Designing a minibinder against an archaeal glycosyltransferase

The target is a glycosyltransferase, or possibly one domain of it, from a Candidatus Bathyarchaeota archaeon. Its binding site is formed by helices and a neighbouring loop, and a 67-residue minibinder meets it largely through beta strands.

Target sequence: MRMLRILLLTWEYPPRIVGELAFAVRDLSEGLRKLGVETIIVTLADSPVALGVEDKGIGNSGIGSLQIIRVGNPVGTHIHILTWAMTLMTEFERVSAEVYYRLNGNIDLVDAHEWLCVTAALNLKDSLNLPFVFSIHSTEAQRSLGSKGPLSQAIKSIEAIGFGEASRVIVGSQEKKIHLISDYGVPPEKIDIADAFRAEEVFRIYASVTGNIKEPGLPRG

Starting binder: MRPDATIFLKRPDGTVHLTILGEEPRQEIISEEEADRLIERHRREGRRELRFPLEEGQEPFVFFRRR

Structure prediction before any mutation:
């Protein structure tokens, strides 16, 4: 039985730190590695010297692997945050597809973190039949304090696409689940709680989506 | 292979900023009339369309992607 192998899409991962997402995905990815998961992270490089691939070991003896691929936006001129996001996501998609083909299609799912990664995940689902989960650490409704401005509405529309197209929606708390139900109308049965995004709980959600149980005798508590 | 994508963003002066992605990415400023023609062509081709309202009652920022 092959180890679970996932693509994790995030717009920040240490040393690039914009907010708490960077630490959350670092902790999650490190925990997944300890559980035997093979994780390939696609994330943004802030500068040309940050571009490239970083390996954190090869999976062996129940220990997984962690690879971090840092990419840049394929265009250099941006006049709006949404055009910046969309053009960046075409590069996330390109690199993720390249990884998929290089691995002979041996990718089990995509985990898209936050609204920025939705269009990349959607396009990978449509073109490669890769299911994705949508991991929500915050929402635009909360980040914007309920703003009804056009940018906030556009971001909420992107979040709604993610909620509709993902196989599962992952949140870190019951409070966030209630928020998604009440403010976004997400069906309760589509939302899974992985308390504080603990890797053991996220791993169980991945396994349920893929129909794969890759537990090397691990007690589940 | 770089994914094809076309992005239209209406500018305050009524012109449209066009971003085309693919093997040869480029960005142009075009008229609203030319943008409308290209948008209609992309819709007839059945491309995936994502529309994002930037202001109430205004034509939104649109993003086309080949399936």
């Amino acid at each position: 039985m092959r180890m679970l192998r996932i693509l994790l899409l995030t717009w920040e991962y240490p040393p690039r730190i914009v907010g708490e997402l960077a630490f959350a995905v670092r902790d999650l990815s490190e925990g997944l590695r300890k559980l035997g998961v093979e994780t390939i992270i696609v994330t943004l490089a802030d500068s040309p010297v940050a571009l490239g691939v970083e390996d954190k070991g090869i999976g062996n003896s129940g220990i997984g692997s962690l690879q971090i691929i840092r990419v840049g936006n394929p265009v250099g001129t941006h006049i709006h945050i949404l055009t910046w996001a969309m053009t960046l996501m075409t590069e996330f998609e390109r690199v993720s597809a390249e990884v998929y083909y290089r691995l002979n299609g041996n990718i089990d799912l995509v985990d898209a973190h936050e609204w920025l990664c939705v269009t990349a995940a959607l396009n990978l689902k449509d073109s490669l039949n890769l299911p994705f989960v949508f991991s929500i650490h915050s929402t635009e409704a909360q980040r914007s304090l309920g703003s009804k401005g056009p940018l906030s509405q556009a971001i909420k529309s992107i979040e709604a696409i993610g909620f509709g197209e993902a196989s599962r929606v992952i949140v870190g708390s019951q409070e966030k689940k209630i928020h998604l139900i009440s403010d976004y109308g997400v069906p309760p049965e589509k939302i899974d709680i992985a308390d504080a995004f603990r890797a053991e709980e996220v791993f169980r959600i991945y396994a349920s989506v893929t129909g794969n149980i890759k537990e090397p005798g691990l007690p589940r508590g | 292979m770089r994914p094809d994508a076309t992005i239209f963003l209406k500018r305050p002066d009524g012109t449209v900023h066009l971003t085309i992605l693919g093997e040869e990415p480029r960005q142009e400023i075009i008229s609203e009339e030319e943008a409308d023609r290209l948008i209609e062509r992309h819709r007839r081709e059945g491309r995936r369309e994502l529309r994002f309202p930037l202001e109430e009652g205004q034509e939104p920022f649109v993003f086309f992607r080949r399936r």

Every structure and binding outcome here is a prediction, with no measured affinity behind it. Each round mutates the current lead and is compared with it.

Q: Binder L9, on strand 1, rests against target I79, H80 and T83, while P53 on strand 4 grazes target P150, Q153 and A154. Would L9K/P53E make the binder better?

A: Probably not; it looks worse, and the binder cannot be placed reliably. Charges may be unwelcome beside these largely uncharged patches, though either mutation could be responsible.

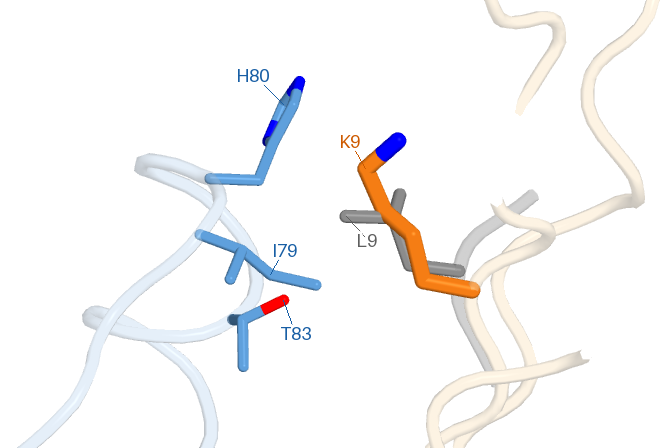
L9K beside target I79, H80 and T83, with the old side chain gray, the new one orange and target residues blue. Here and below, any dashes link polar atoms that lie close in one sampled model; the description keeps to bonds found in a majority of the models.

Q: Binder R48, in a loop, touches target L122 and forms a salt bridge with D126. F52, on strand 4, lies against target A154 and I158. Is R48I/F52E likely to strengthen binding?

A: No, it probably weakens it greatly, and no dependable pose emerges. Isoleucine cannot keep the salt bridge, and glutamate is presumably costly to bury against hydrocarbon.

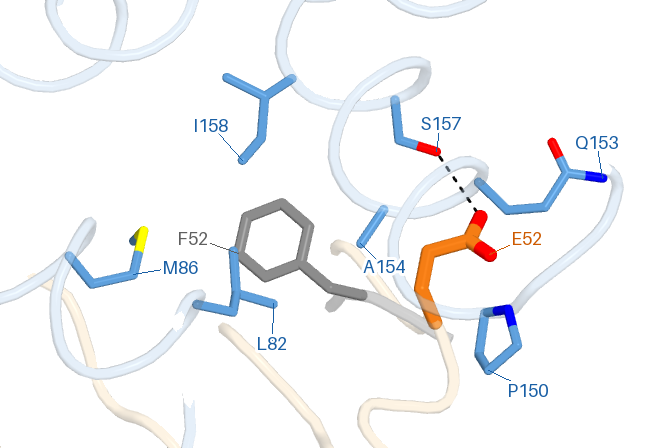
F52E with target residues including M86, A154 and I158.

Q: On strand 1, binder A5 skims target T90, and I7 skims T83, M86 and T87. Does A5P/I7L leave binding increased, decreased or unchanged?

A: Essentially unchanged, by prediction. Binder P5 meets target T90, L7 meets M86 and P25 reaches P74, but binder R2 loses target E91 and R94. These gains and losses may cancel.

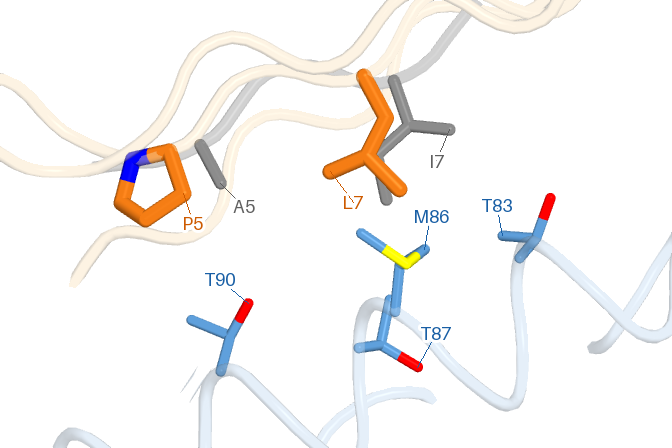
I7L and A5P with target T83, M86, T87 and T90.

Q: Binder R2, in a loop, pairs with target E91 and lies against the like-charged R94. F63, on strand 5, touches target M86. Would R2L/F63L be a step backward?

A: Yes, predicted binding worsens, and the pose becomes uncertain. Giving up a salt bridge and an aromatic ring may outweigh any relief of charge repulsion.

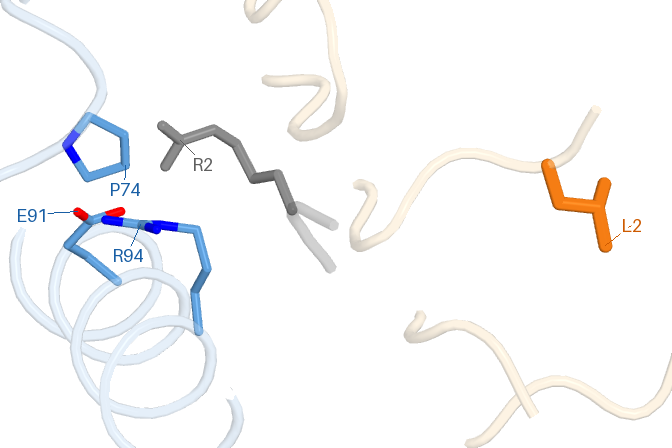
R2L, laid onto the earlier design's pose, with target P74, E91 and R94.

Q: Binder F52 covers target A154 and I158, while loop residue R65 bridges to target E93 and touches N123. Does F52H/R65I improve binding, or is it a liability?

A: It's a predicted liability, with no trustworthy pose. Both polar replacements for F52 have fared poorly, suggesting a hydrophobic preference, but each came with the loss of a salt-bridging arginine.

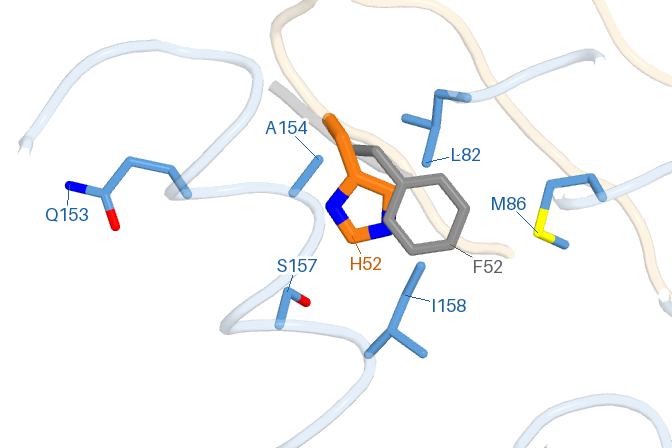
F52H with target residues including M86, A154 and I158.

Q: Binder L9 contacts target I79, H80 and T83, and H17 on strand 2 also touches I79. Would L9F/H17N be preferred over the current lead?

A: Yes, it is predicted to bind better and becomes the lead. Both positions keep their partners, and binder F52 gains target M86. The broader ring may cover the loop more fully, though asparagine could also contribute.

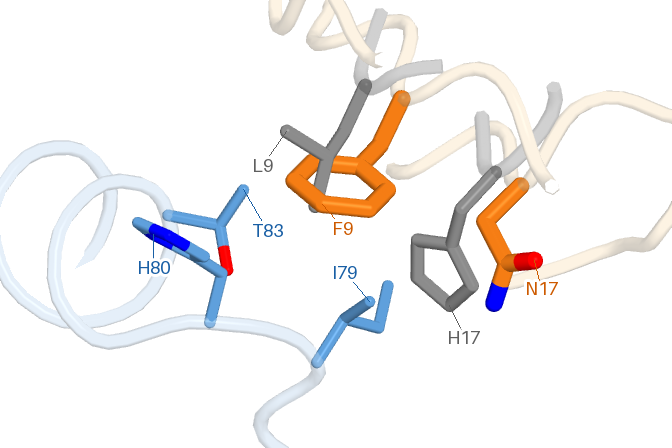
L9F and H17N with target I79, H80 and T83.

Q: Binder T19, on strand 2, only brushes target V75, I79 and T87. Would T19I make the binder better?

A: Probably not; it looks worse. I19 now leans on target T83, so the contacts do not explain the decline.

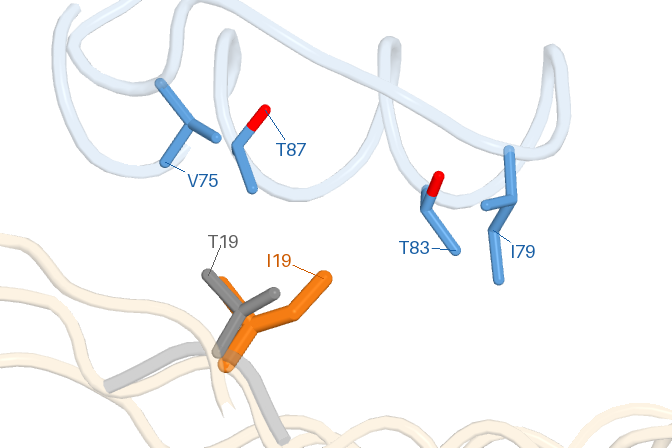
T19I with target V75, I79, T83 and T87.

Q: Binder T19 still has those light contacts, and F64 on strand 5 rests on target N123. Is T19I/F64Y likely to strengthen binding?

A: Yes, likely, and both mutations enter the lead. I19 again meets target T83, while Y64 has no persistent partner. Comparison with the previous round shows that F64Y makes the difference when I19 is present, although the contacts do not reveal why.

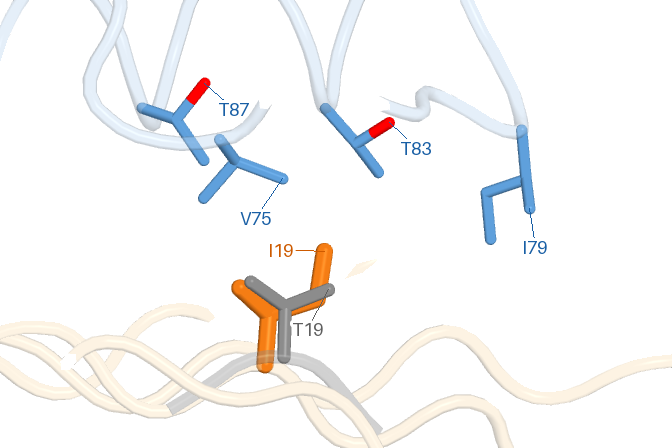
T19I in the double mutant, with target V75, I79, T83 and T87.

Q: Binder Q27, on strand 3, touches target V75 and hydrogen-bonds to the T77 backbone. Y64 has no regular target contact. Does Q27L/Y64F leave binding increased, decreased or unchanged?

A: Sharply decreased, by prediction, with no reliable placement. Leucine's side chain cannot hydrogen-bond, which may matter at this loop, but the variant also undoes the helpful F64Y.

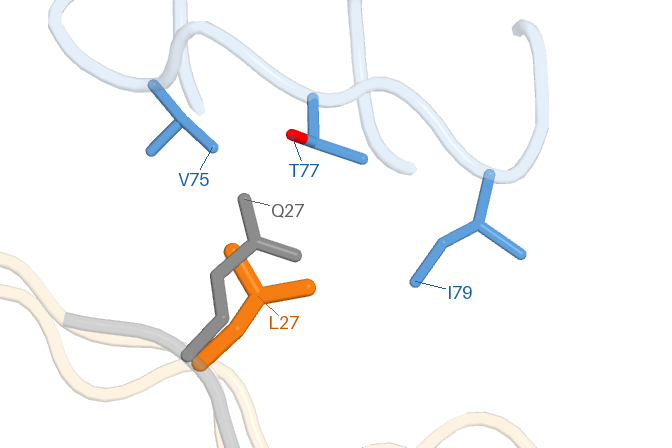
Q27L with target V75, T77 and I79.

Q: Binder R26, on strand 3, makes no lasting contact with the target. Would R26Y be a step backward?

A: Yes, modelled binding worsens. Tyrosine finds no steady partner either, and binder L50 gains target T119, so the cause is not evident from the contacts.

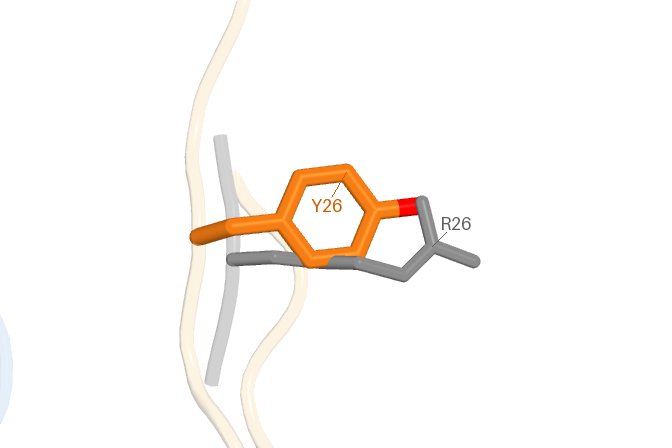
R26Y, with no target residue close enough to draw.

Q: Binder P60, on strand 5, has no consistent target partner. Does P60L improve binding, or is it a liability?

A: It improves predicted binding greatly and becomes the lead. L60 reaches target L82, as does binder F52. Binder I19 trades target T83 for I79, while Q27 leaves V75 and shifts its hydrogen bond from the T77 backbone to the side chain. Leucine probably completes a hydrophobic cluster around L82, and removing proline may also suit the strand.

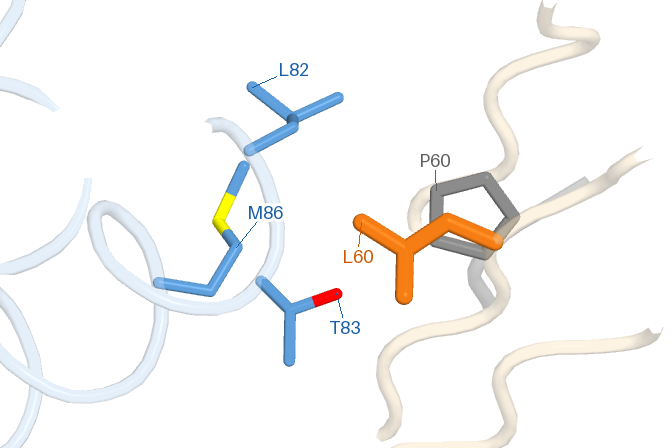
P60L with target L82, T83 and M86.

Q: Binder I19 now lies against target I79 and T87, and loop residue R66 touches target S127. Would I19N/R66Q be preferred over the current lead?

A: No; neither is expected to bind better, so the lead stays. N19 keeps only T87, while Q66 keeps S127 and hydrogen-bonds to the target N123 backbone. Binder I7 gains target M86 and T87, and Q27 exchanges its T77 bond for contact with V75. The changes may offset each other.

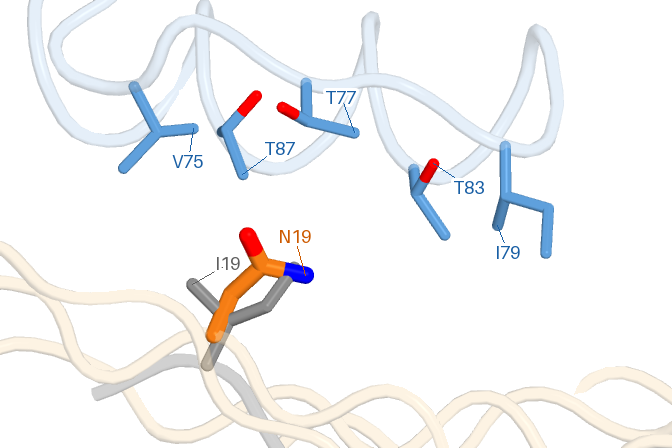
I19N with target residues including I79 and T87.

Q: On strand 4, binder L54 rests on target H80, while E55 hydrogen-bonds to H80 and touches P150. Would L54A/E55K make the binder better?

A: Probably not; it looks far worse. Both new residues merely graze P150, and the binder's F52 and Q27 lose their respective links to target L82 and T77. Shrinking one side chain and reversing the other's charge apparently releases H80.

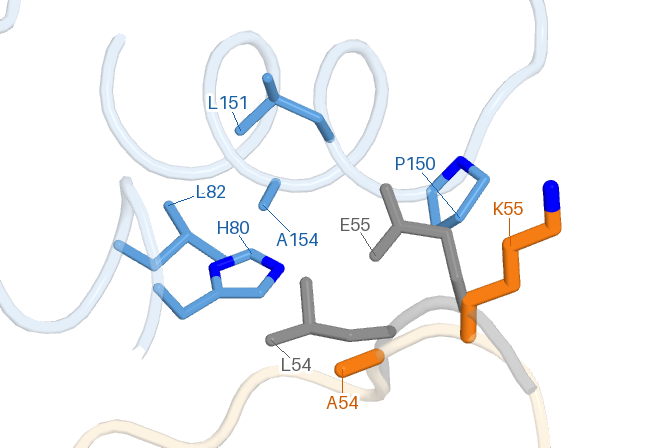
L54A and E55K with target residues including H80, L82 and P150.

Q: Binder P53 skims target P150, and L60 sits against target L82. Is P53L/L60Y likely to strengthen binding?

A: No, it probably weakens it greatly. L53 still only skims P150. Y60 touches target H80, L82 and T83 and hydrogen-bonds to T83, yet binder I19 loses I79, and Q27 and E55 lose their bonds to T77 and H80. The bulky ring may displace its neighbours, although replacing P53 could also contribute.

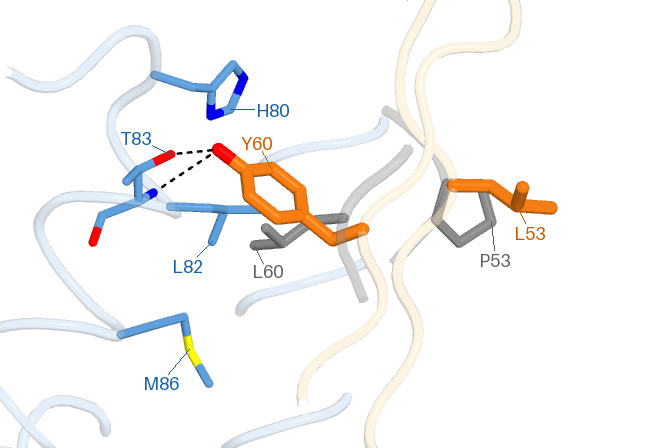
L60Y and P53L with target H80, L82, T83 and M86.

Q: Binder M1, at the chain's tip, has no stable target contact, while R48 touches target L122 and pairs with D126. Does M1R/R48Y leave binding increased, decreased or unchanged?

A: About unchanged, by prediction, and neither mutation is kept. R1 finds no regular partner, and Y48 retains L122 without the salt bridge. That bridge seems dispensable here, perhaps because the ring compensates.

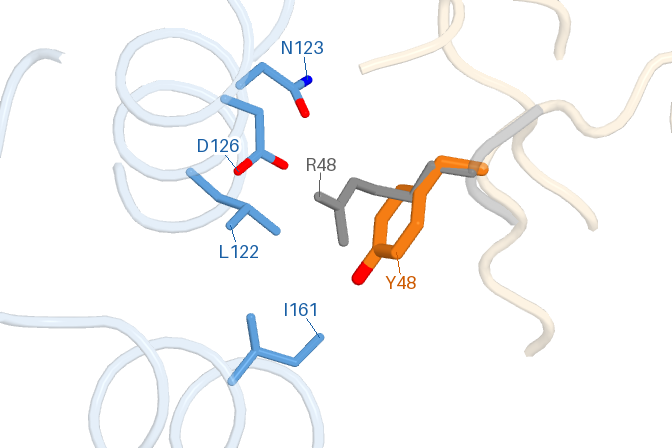
R48Y with target L122, N123, D126 and I161.

Q: Binder I19 contacts target I79 and T87, and L54 contacts target H80. Would I19V/L54A be a step backward?

A: Yes, computed binding worsens. V19 only brushes target V75 and T87, although A54 still touches H80. Binder F52 loses target L82, and Q27 bonds to the T77 backbone again. Two smaller side chains probably leave the interface less well filled.

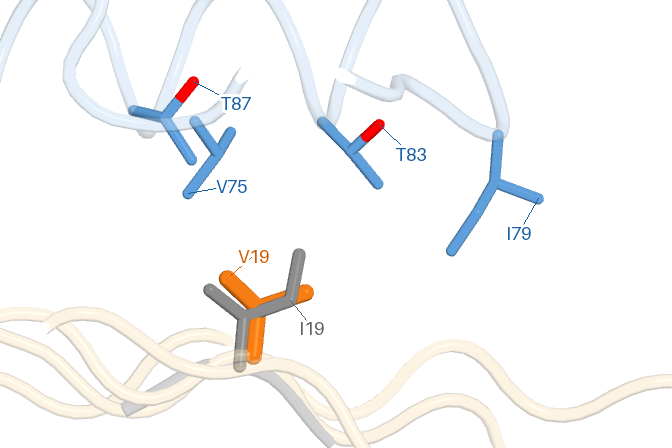
I19V with target V75, I79, T83 and T87.

The best design overall carries L9F/H17N/T19I/P60L/F64Y. It is predicted to bind far better than the starting binder, with a confidently modelled interface.

Final binder: MRPDATIFFKRPDGTVNLIILGEEPRQEIISEEEADRLIERHRREGRRELRFPLEEGQELFVFYRRR

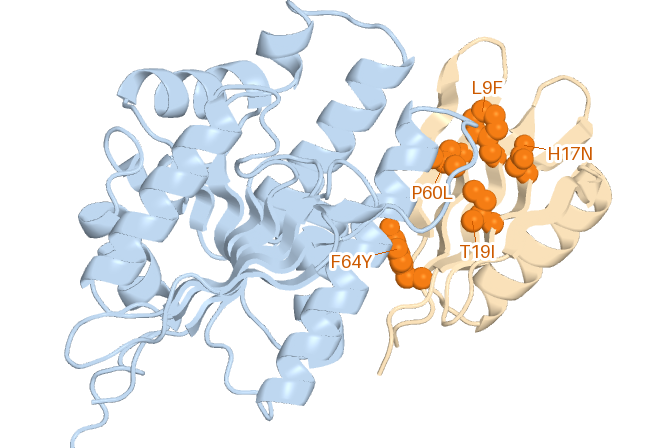
The final complex, with the target pale blue, the binder pale orange and side chains that differ from the start as orange spheres.

So what does this target want? The predictions favor hydrophobic cover over target L82, M86, A154 and I158, supplied by binder F52, L60 and V62, with leucine at 60 the clearest single gain. Along target I79, H80, T87 and T90, they favor binder F9 together with N17, I19 and L21, though position 19 tolerates asparagine when paired with R66Q.

Around this core, the predictions favor keeping binder Q27 bonded to target T77, and L54 and E55 against H80. Tyrosine is preferred at binder position 64, beside target N123 in the final model, while position 48 can apparently meet L122 with arginine or tyrosine.

They argue against lysine at binder position 9, polar residues at 52, alanine at 54 and tyrosine at 60, although each was tried only alongside another mutation. Tyrosine at 26 is disfavored on its own. A new contact, however attractive, does not by itself promise better predicted binding.